User: The target is an ATP-binding cassette domain-containing protein from Pseudomonadota, possibly a single domain of it.

Target sequence: PVLREAALQLDAGAHVALRGASGAGKTTLLDERVVLIGQRPYLYAGSIADNIRLARPGASAALVEEAARRACVMEFAQALPRGLDTPLGSRGHGLSGGQAQRVALARLFLRDPGLILLDEPAAHLDAATQARVLDEVLAFAQGRTLLLATHADAVARRLPRQWMLEQGRLRELQPA

Starting minibinder: DALERAFEYLDEAIEEGDLVEVLMISIATEALMEDLGLDPEEFQKEVGKAFEELAKKKREEAQ

Backbone model:
Amino acid sequence: PVLREAALQLDAGAHVALRGASGAGKTTLLDERVVLIGQRPYLYAGSIADNIRLARPGASAALVEEAARRACVMEFAQALPRGLDTPLGSRGHGLSGGQAQRVALARLFLRDPGLILLDEPAAHLDAATQARVLDEVLAFAQGRTLLLATHADAVARRLPRQWMLEQGRLRELQPA
Amino acid sequence: DALERAFEYLDEAIEEGDLVEVLMISIATEALMEDLGLDPEEFQKEVGKAFEELAKKKREEAQ
Repeated sequence: PVLREAALQLDAGAHVALRGASGAGKTTLLDERVVLIGQRPYLYAGSIADNIRLARPGASAALVEEAARRACVMEFAQALPRGLDTPLGSRGHGLSGGQAQRVALARLFLRDPGLILLDEPAAHLDAATQARVLDEVLAFAQGRTLLLATHADAVARRLPRQWMLEQGRLRELQPA
Repeated sequence: DALERAFEYLDEAIEEGDLVEVLMISIATEALMEDLGLDPEEFQKEVGKAFEELAKKKREEAQ
């Protein structure tokens, strides 16, 4: 099947951008070796820091703050009176989609996965913030396997290989 | 627990016809199964069928 062949072609250490139509996925998988963060990942009624700690419940405040910084959460959290201790409503009520996505992305930096799957991790970000988020993700992914779904050419070009999923056909694009 | 959630997300992605999500979740699920020592062969067959059915519908809609 196509999915099995795609999984077999995603060799250890490969960094692949997946281009194609995507919905507003709510998937969040935080496992010892696998991290999958969808475009609208799970957030619960806890603080921003609590939501980041979902990836590592015992993480110190310093580790949580560093993860938040790498995911560009501090940019908006610093403006909040309670910072990372700001309580969120159910499903992350109180944050924009892009803010919620960055809170969830911070979870990546508290794990040690071999496989990283990210769906539109820089959606809704201005170009400067997008570049910083991607710098941190790509640096973290060195030595790990990364599949990053994106509609943005600027994001896709940051990865050495690109797959296109169009009308149900999956193919690898030639490097530019 | 992670595997059960992966199956639930996969069912939702299939129902929504979101091929990108089906692909990504399937890759994650296979990795989770392998980490647990489970054989992914039957899973791969079932997901492959679902993926091909969705792909066919997407191609027909584009015509």

Reply: All structures and binding effects discussed here are computed predictions rather than measurements.

User: The first mutant is L23I/I25W. Binder L23 rests against target L3, L18 and L170, and binder I25 against target T27. What happens?

Reply: The score is essentially unchanged, so the starting design remains the parent sequence. I23 keeps the same partners. W25 reaches target L29 and L36, but binder A6 and Y9 lose target L29, perhaps cancelling any gain.

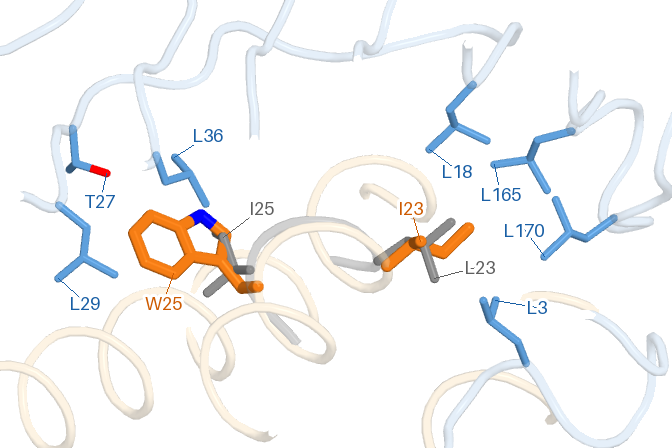
L23I/I25W near target L3, L18, T27, L29 and L36, with old side chains gray, new ones orange and target residues blue. Throughout, dashed lines are the polar contacts of just the one model drawn; a bond that most other predictions lack is treated as absent in the text.

User: And A6M/V22W? Binder A6 touches target L29, while V22 has no stable partner.

Reply: It is predicted to impair binding severely. M6 still meets target L29 and W22 finds no partner, while binder Y9 loses target T28 and L29. Added bulk may displace the first helix.

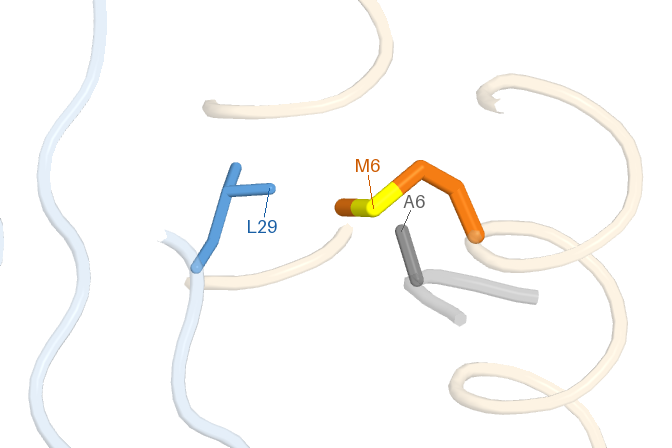
A6M beside target L29.

User: In V20I/L23F/A31E, binder V20 starts against target S22, L23 against the target leucines, and A31 just brushing target V34 and L115.

Reply: This mutant is inferior by the score, despite broader contacts. I20 adds target L18, G20 and L165, and F23 adds target A6, L147, W163 and L165. E31 presses a charge against nonpolar target V34 and L115, one possible cost.

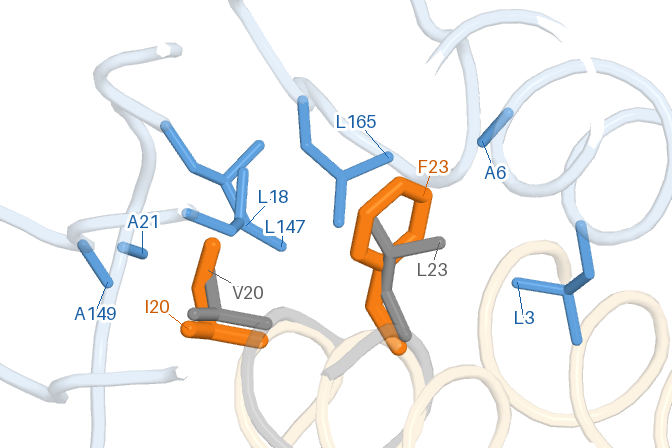
L23F and V20I near target L3, L18, L147 and L165.

User: What about E21Y/L32N/Q44E? Binder E21 and Q44 hydrogen-bond to target T27 and R4 respectively, and L32 lies against target D31 and V34.

Reply: The predicted effect is strongly negative, and no reliable binding pose emerges. Losing hydrogen bonds or nonpolar packing could each contribute.

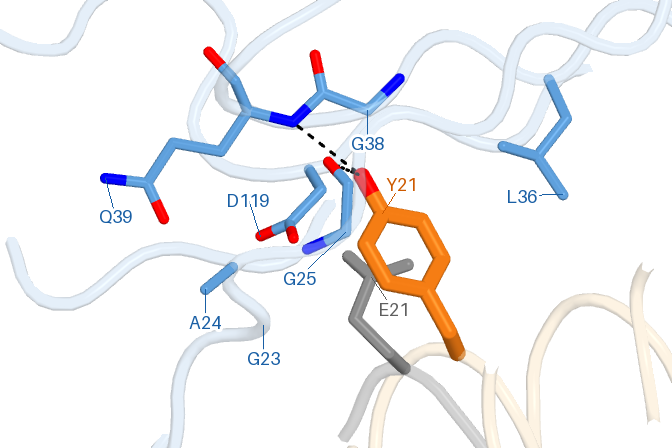
E21Y near target G23, A24, G25 and D119.

User: A31I/F51D changes the lightly engaged binder A31 and also F51, which contacts target V2.

Reply: It is far inferior by the score. I31 meets target R33 and V34, while binder L32 loses target V34. D51 stays by target V2, where a carboxylate probably substitutes poorly for an aromatic ring.

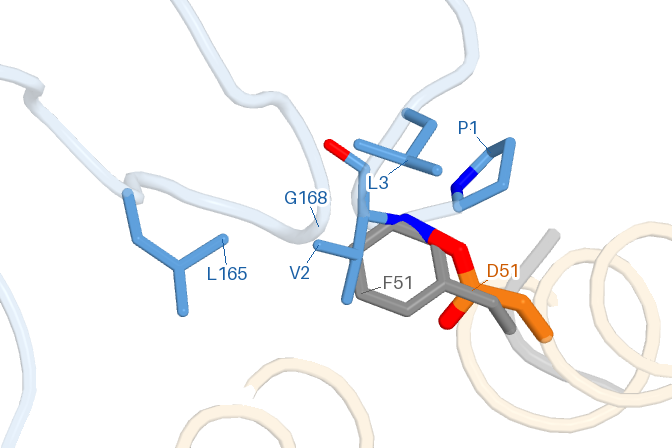
F51D near target V2, L3 and L165.

User: How does V20L/E21L fare? Binder V20 touches target S22, and E21 bonds to target T27 while sitting near the like-charged target D119.

Reply: Predicted binding is greatly impaired. L20 adds target L18, A21 and A149, but L21 only touches target G25. Losing the hydrogen bond may outweigh any relief from repulsion, or L20 may crowd the loop.

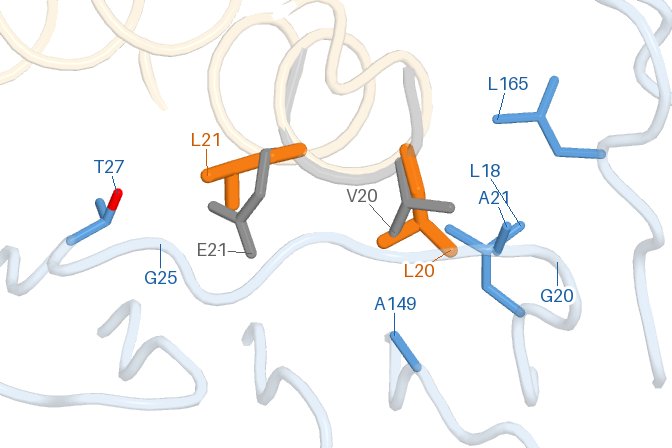
V20L/E21L near target L18, A21, G25 and T27.

User: Next is Y9E/E34R. Binder Y9 lies along target T27, T28 and L29, and E34 has no lasting contact.

Reply: This is predicted to improve binding, and it becomes the parent sequence. E9 hydrogen-bonds to target T27, and binder R5 now contacts target L29. The new bond plausibly helps, though R34, still without a partner, might contribute by stabilizing the helix.

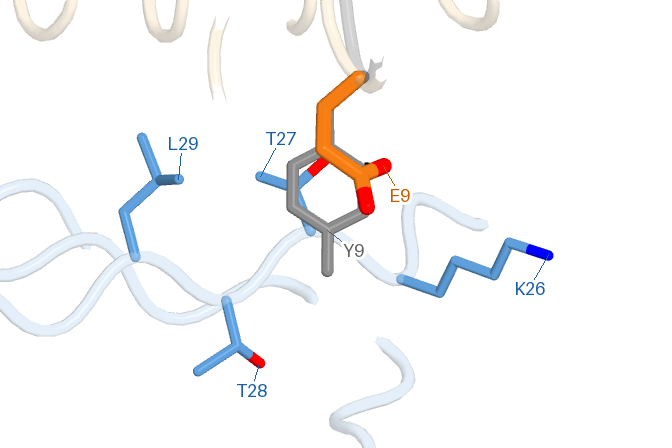
Y9E beside target T27, T28 and L29.

User: Then R5F/E21D/L23F? Binder R5 touches target L29, E21 bonds to target T27, and L23 contacts target L3 and L170.

Reply: The predicted effect is neutral, so the parent sequence stays. F5 only skims the target, D21 hydrogen-bonds to the backbone of target A24 and G25, and F23 spreads across the hydrophobic patch. A shorter acid and a larger hydrophobe both seem tolerable.

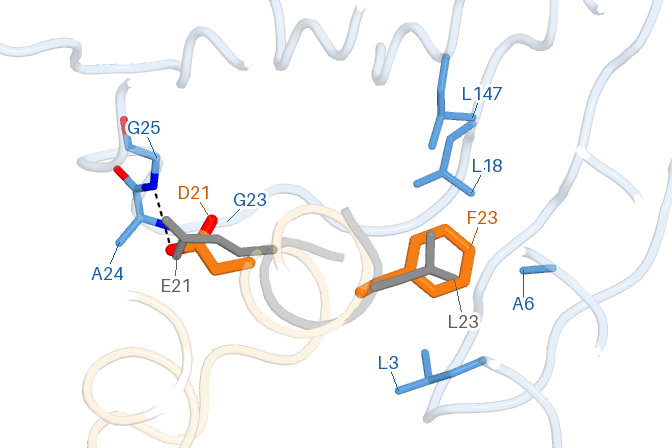
L23F and E21D near target L18, A24, G25 and L147.

User: For I27Y/F51L, binder I27 sits against target L10 and L117, and F51 against target V2, L3, L165 and G168.

Reply: The mutant is much inferior by the score, with no dependable pose. Tyrosine may be too large for its site, and leucine may cover less than the ring it replaces.

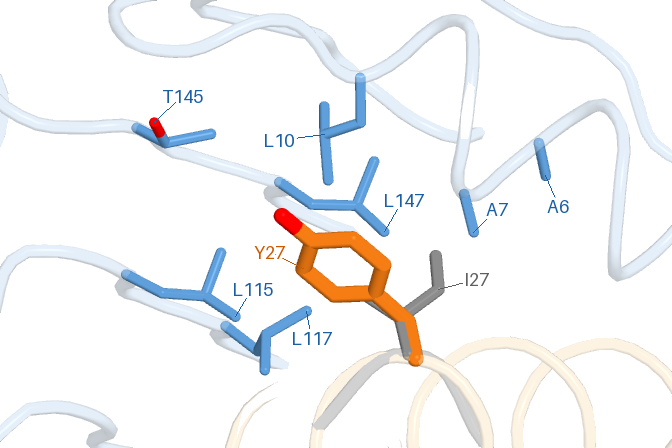
I27Y overlaid on the parent's pose, near target L10, L115 and L117.

User: What of I25Y/G48K/A55G? Binder I25 contacts target T27, G48 grazes target L3, and A55 meets target G168.

Reply: It is superior by the score, and all three replacements enter the parent sequence. Y25 hydrogen-bonds to target T27, a bond binder E21 gives up, and lies against target L29 and L36. K48 and G55 make only faint contact. Tyrosine's mix of hydroxyl and ring is the likeliest benefit, though it is not tested alone.

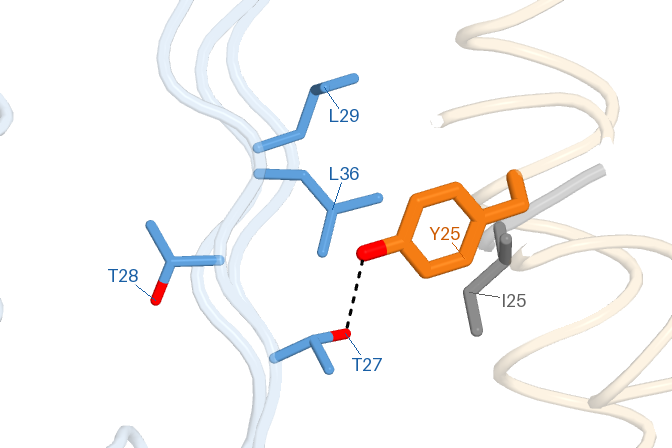
I25Y beside target T27, L29 and L36.

User: M24N/Y25K replaces that tyrosine and binder M24, which nestles against target L118, D119 and L147.

Reply: A large negative effect is predicted, and the pose becomes uncertain. Both replacements bring polar groups to leucine-rich surfaces, probably sacrificing hydrophobic burial.

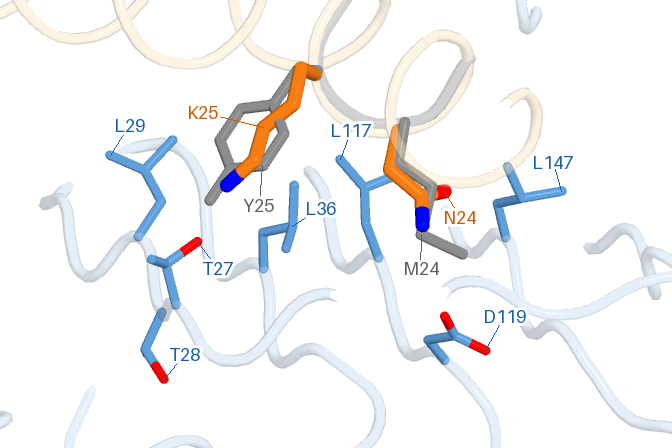
M24N/Y25K overlaid on the parent's pose, near target L29, L36, D119 and L147.

User: And L19T/I27V/E30K? Binder L19 touches target L165 and G168, I27 touches target L10 and L115, and E30 brushes target Q9.

Reply: Binding is predicted to be heavily impaired. T19 loses target G168, V27 trades target L10 for L117, and K30 meets target P1. The shorter side chains at 19 and 27 may leave gaps.

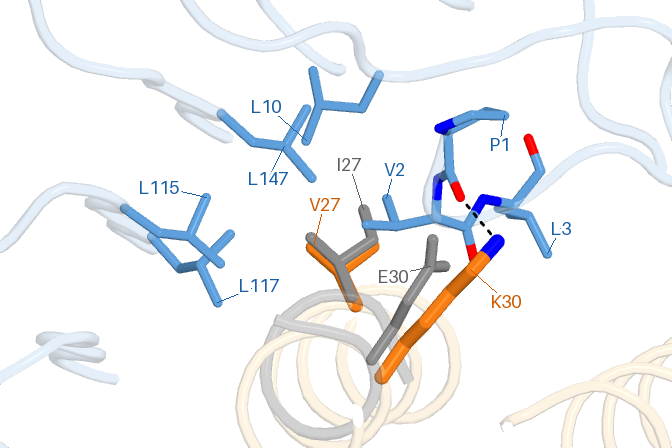
I27V and E30K near target P1, L10, L115 and L117.

User: In E9A/R59L, binder E9 starts out bonded to target T27, and R59 to the backbone of target Q167 and G168, near the like-charged target R169.

Reply: By the score, it is greatly inferior. A9 and L59 still touch target T27 and Q167 respectively, but neither side chain can hydrogen-bond. Those bonds appear to matter more than the repulsion removed.

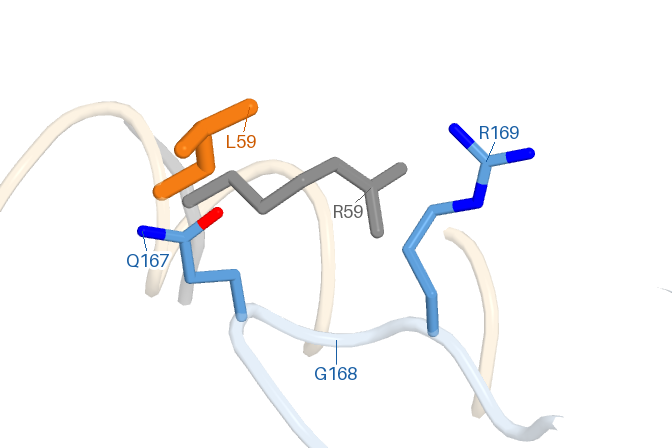
R59L beside target Q167, G168 and R169.

User: How about K48T/F51V? Binder K48 skims target L8, and F51 covers target L8, L165 and L170.

Reply: The predicted effect is sharply negative. T48 grazes target E5, V51 reaches only target G168, and binder L23 loses target L8, L147 and W163. Removing the ring probably loosens the whole hydrophobic cluster.

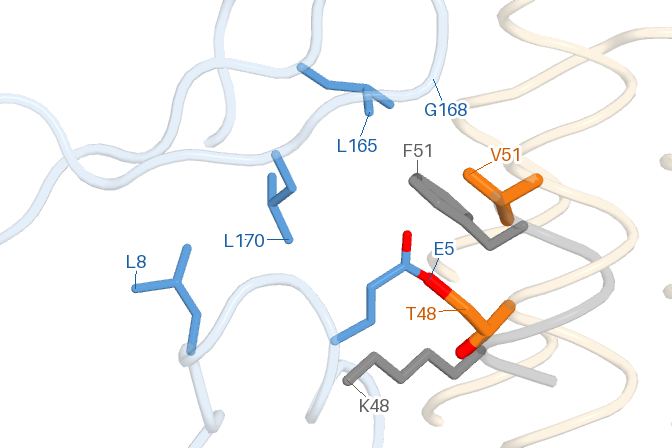
F51V and K48T near target E5, L8, L165 and L170.

User: Consider D18E/V20P/E30D. Binder D18 bonds to the backbone of target A24, V20 fits against target L18 and A21 through G23, and E30 brushes target Q9.

Reply: This is predicted to impair binding substantially. E18 and D30 have no stable partners, and P20 touches only target A21 and L165. The fit to this target loop may depend on precise side-chain length and shape.

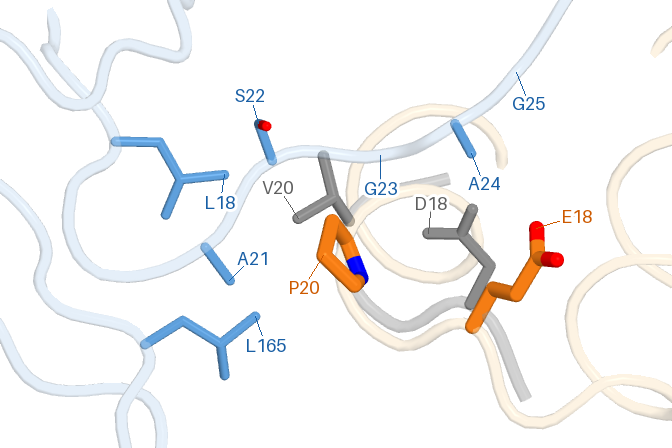
V20P and D18E near target A21, S22, G23 and A24.

User: What does L19A/D35N do? Binder L19 contacts target L165 and G168, and D35 forms a salt bridge with target R33.

Reply: It proves far inferior by the score. A19 keeps only target L165, and neutral N35 hardly reaches target R33. Reduced packing and the lost charge pair are both plausible causes.

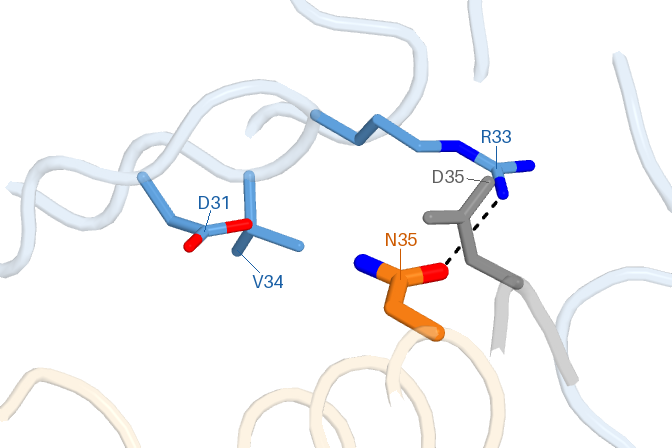
D35N near target D31, R33 and V34.

User: Now L23N/Y25I/L32R. Binder L23 sits among target L8, L18, L147, W163 and L170, Y25 bonds to target T27, and L32 touches target V34.

Reply: The predicted effect is very negative, leaving no trustworthy pose. Polar replacements at two hydrophobic sites, along with the loss of tyrosine's hydroxyl, could explain it.

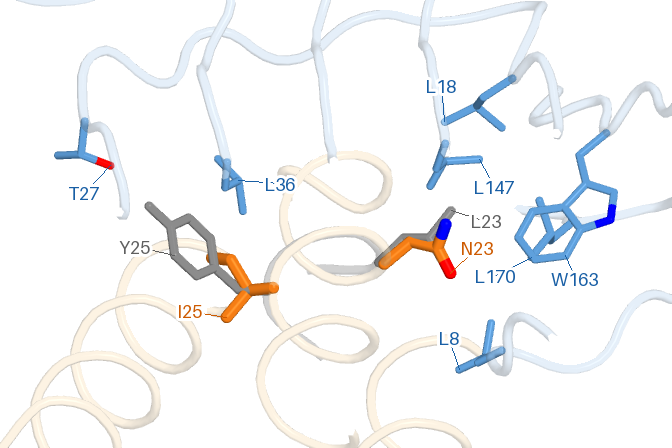
L23N and Y25I overlaid on the parent's pose, near target L18, T27, L147 and W163.

User: And A28F/R59S? Binder A28 lightly brushes target L29, V34, L36, L115 and L117, while R59 bonds to the backbone of target Q167 and G168.

Reply: Predicted binding is badly impaired, and the binder shifts position. F28 presses on target L29, V34, V35, L36 and L117, possibly acting as a wedge. S59 loses the backbone bonds.

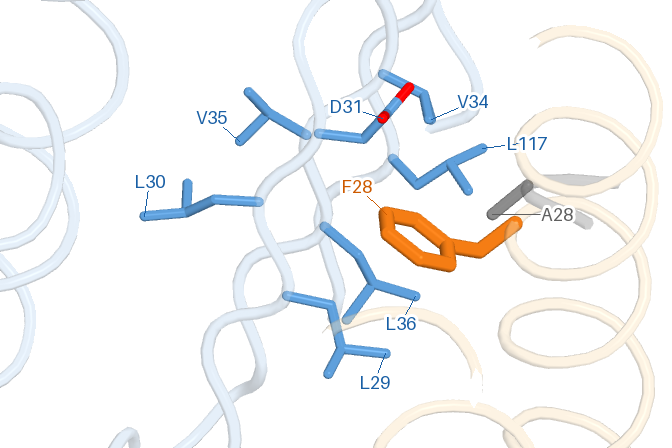
A28F among target L29, V34, L36 and L117.

User: What about I27L/T29S/F51W? Binder I27 contacts target L10 and L115, T29 has no regular partner, and F51 covers target L8, L165 and L170.

Reply: The score hardly moves, and the parent sequence is retained. L27 meets target Q9, L10 and L117, S29 stays free, and W51 holds target L8 and L165. These conservative replacements apparently preserve enough packing.

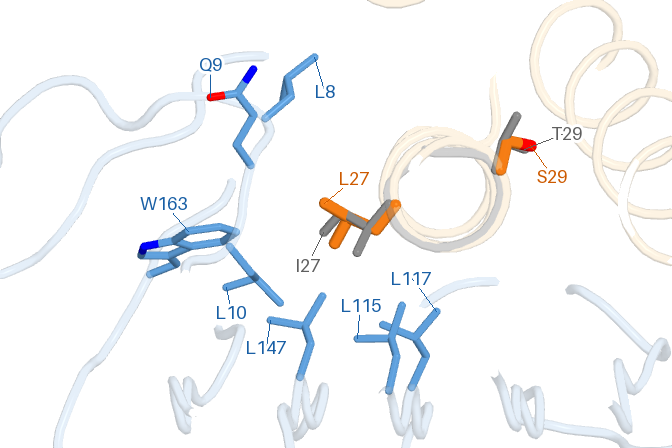
I27L and T29S near target Q9, L10, L115 and L117.

User: Which design is best overall?

Reply: Y9E/I25Y/E34R/G48K/A55G is superior to the start by the score, and its interface is predicted with confidence.

Final sequence: DALERAFEELDEAIEEGDLVEVLMYSIATEALMRDLGLDPEEFQKEVKKAFEELGKKKREEAQ

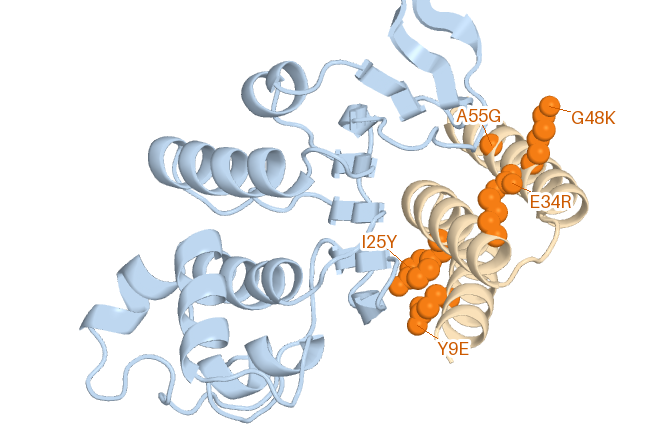
The final complex, with the target pale blue, the binder pale orange and the changed side chains as orange spheres.

User: What does this target want from a binder?

Reply: Since the replacements come in groups, each preference is an inference. The predictions favor a hydrophobic core facing the target's leucine-rich surface, including L18, L147, L165 and L170. On the binder, that means leucine at 19 and 32, valine at 20, leucine or a comparable hydrophobe at 23, methionine at 24, isoleucine or leucine at 27, and an aromatic ring at 51.

Around this core, they favor polar anchors. Binder E9 and Y25 bond to target T27, and binder D18 and an acid at 21 face the target's G23 to G25 loop. Binder D35 pairs with target R33, and binder R59 holds the backbone of target Q167 and G168.

They disfavor shrinking the core residues or making them polar, adding bulk at binder positions 6, 20, 27 or 28, and giving up hydrogen bonds to escape a nearby like charge.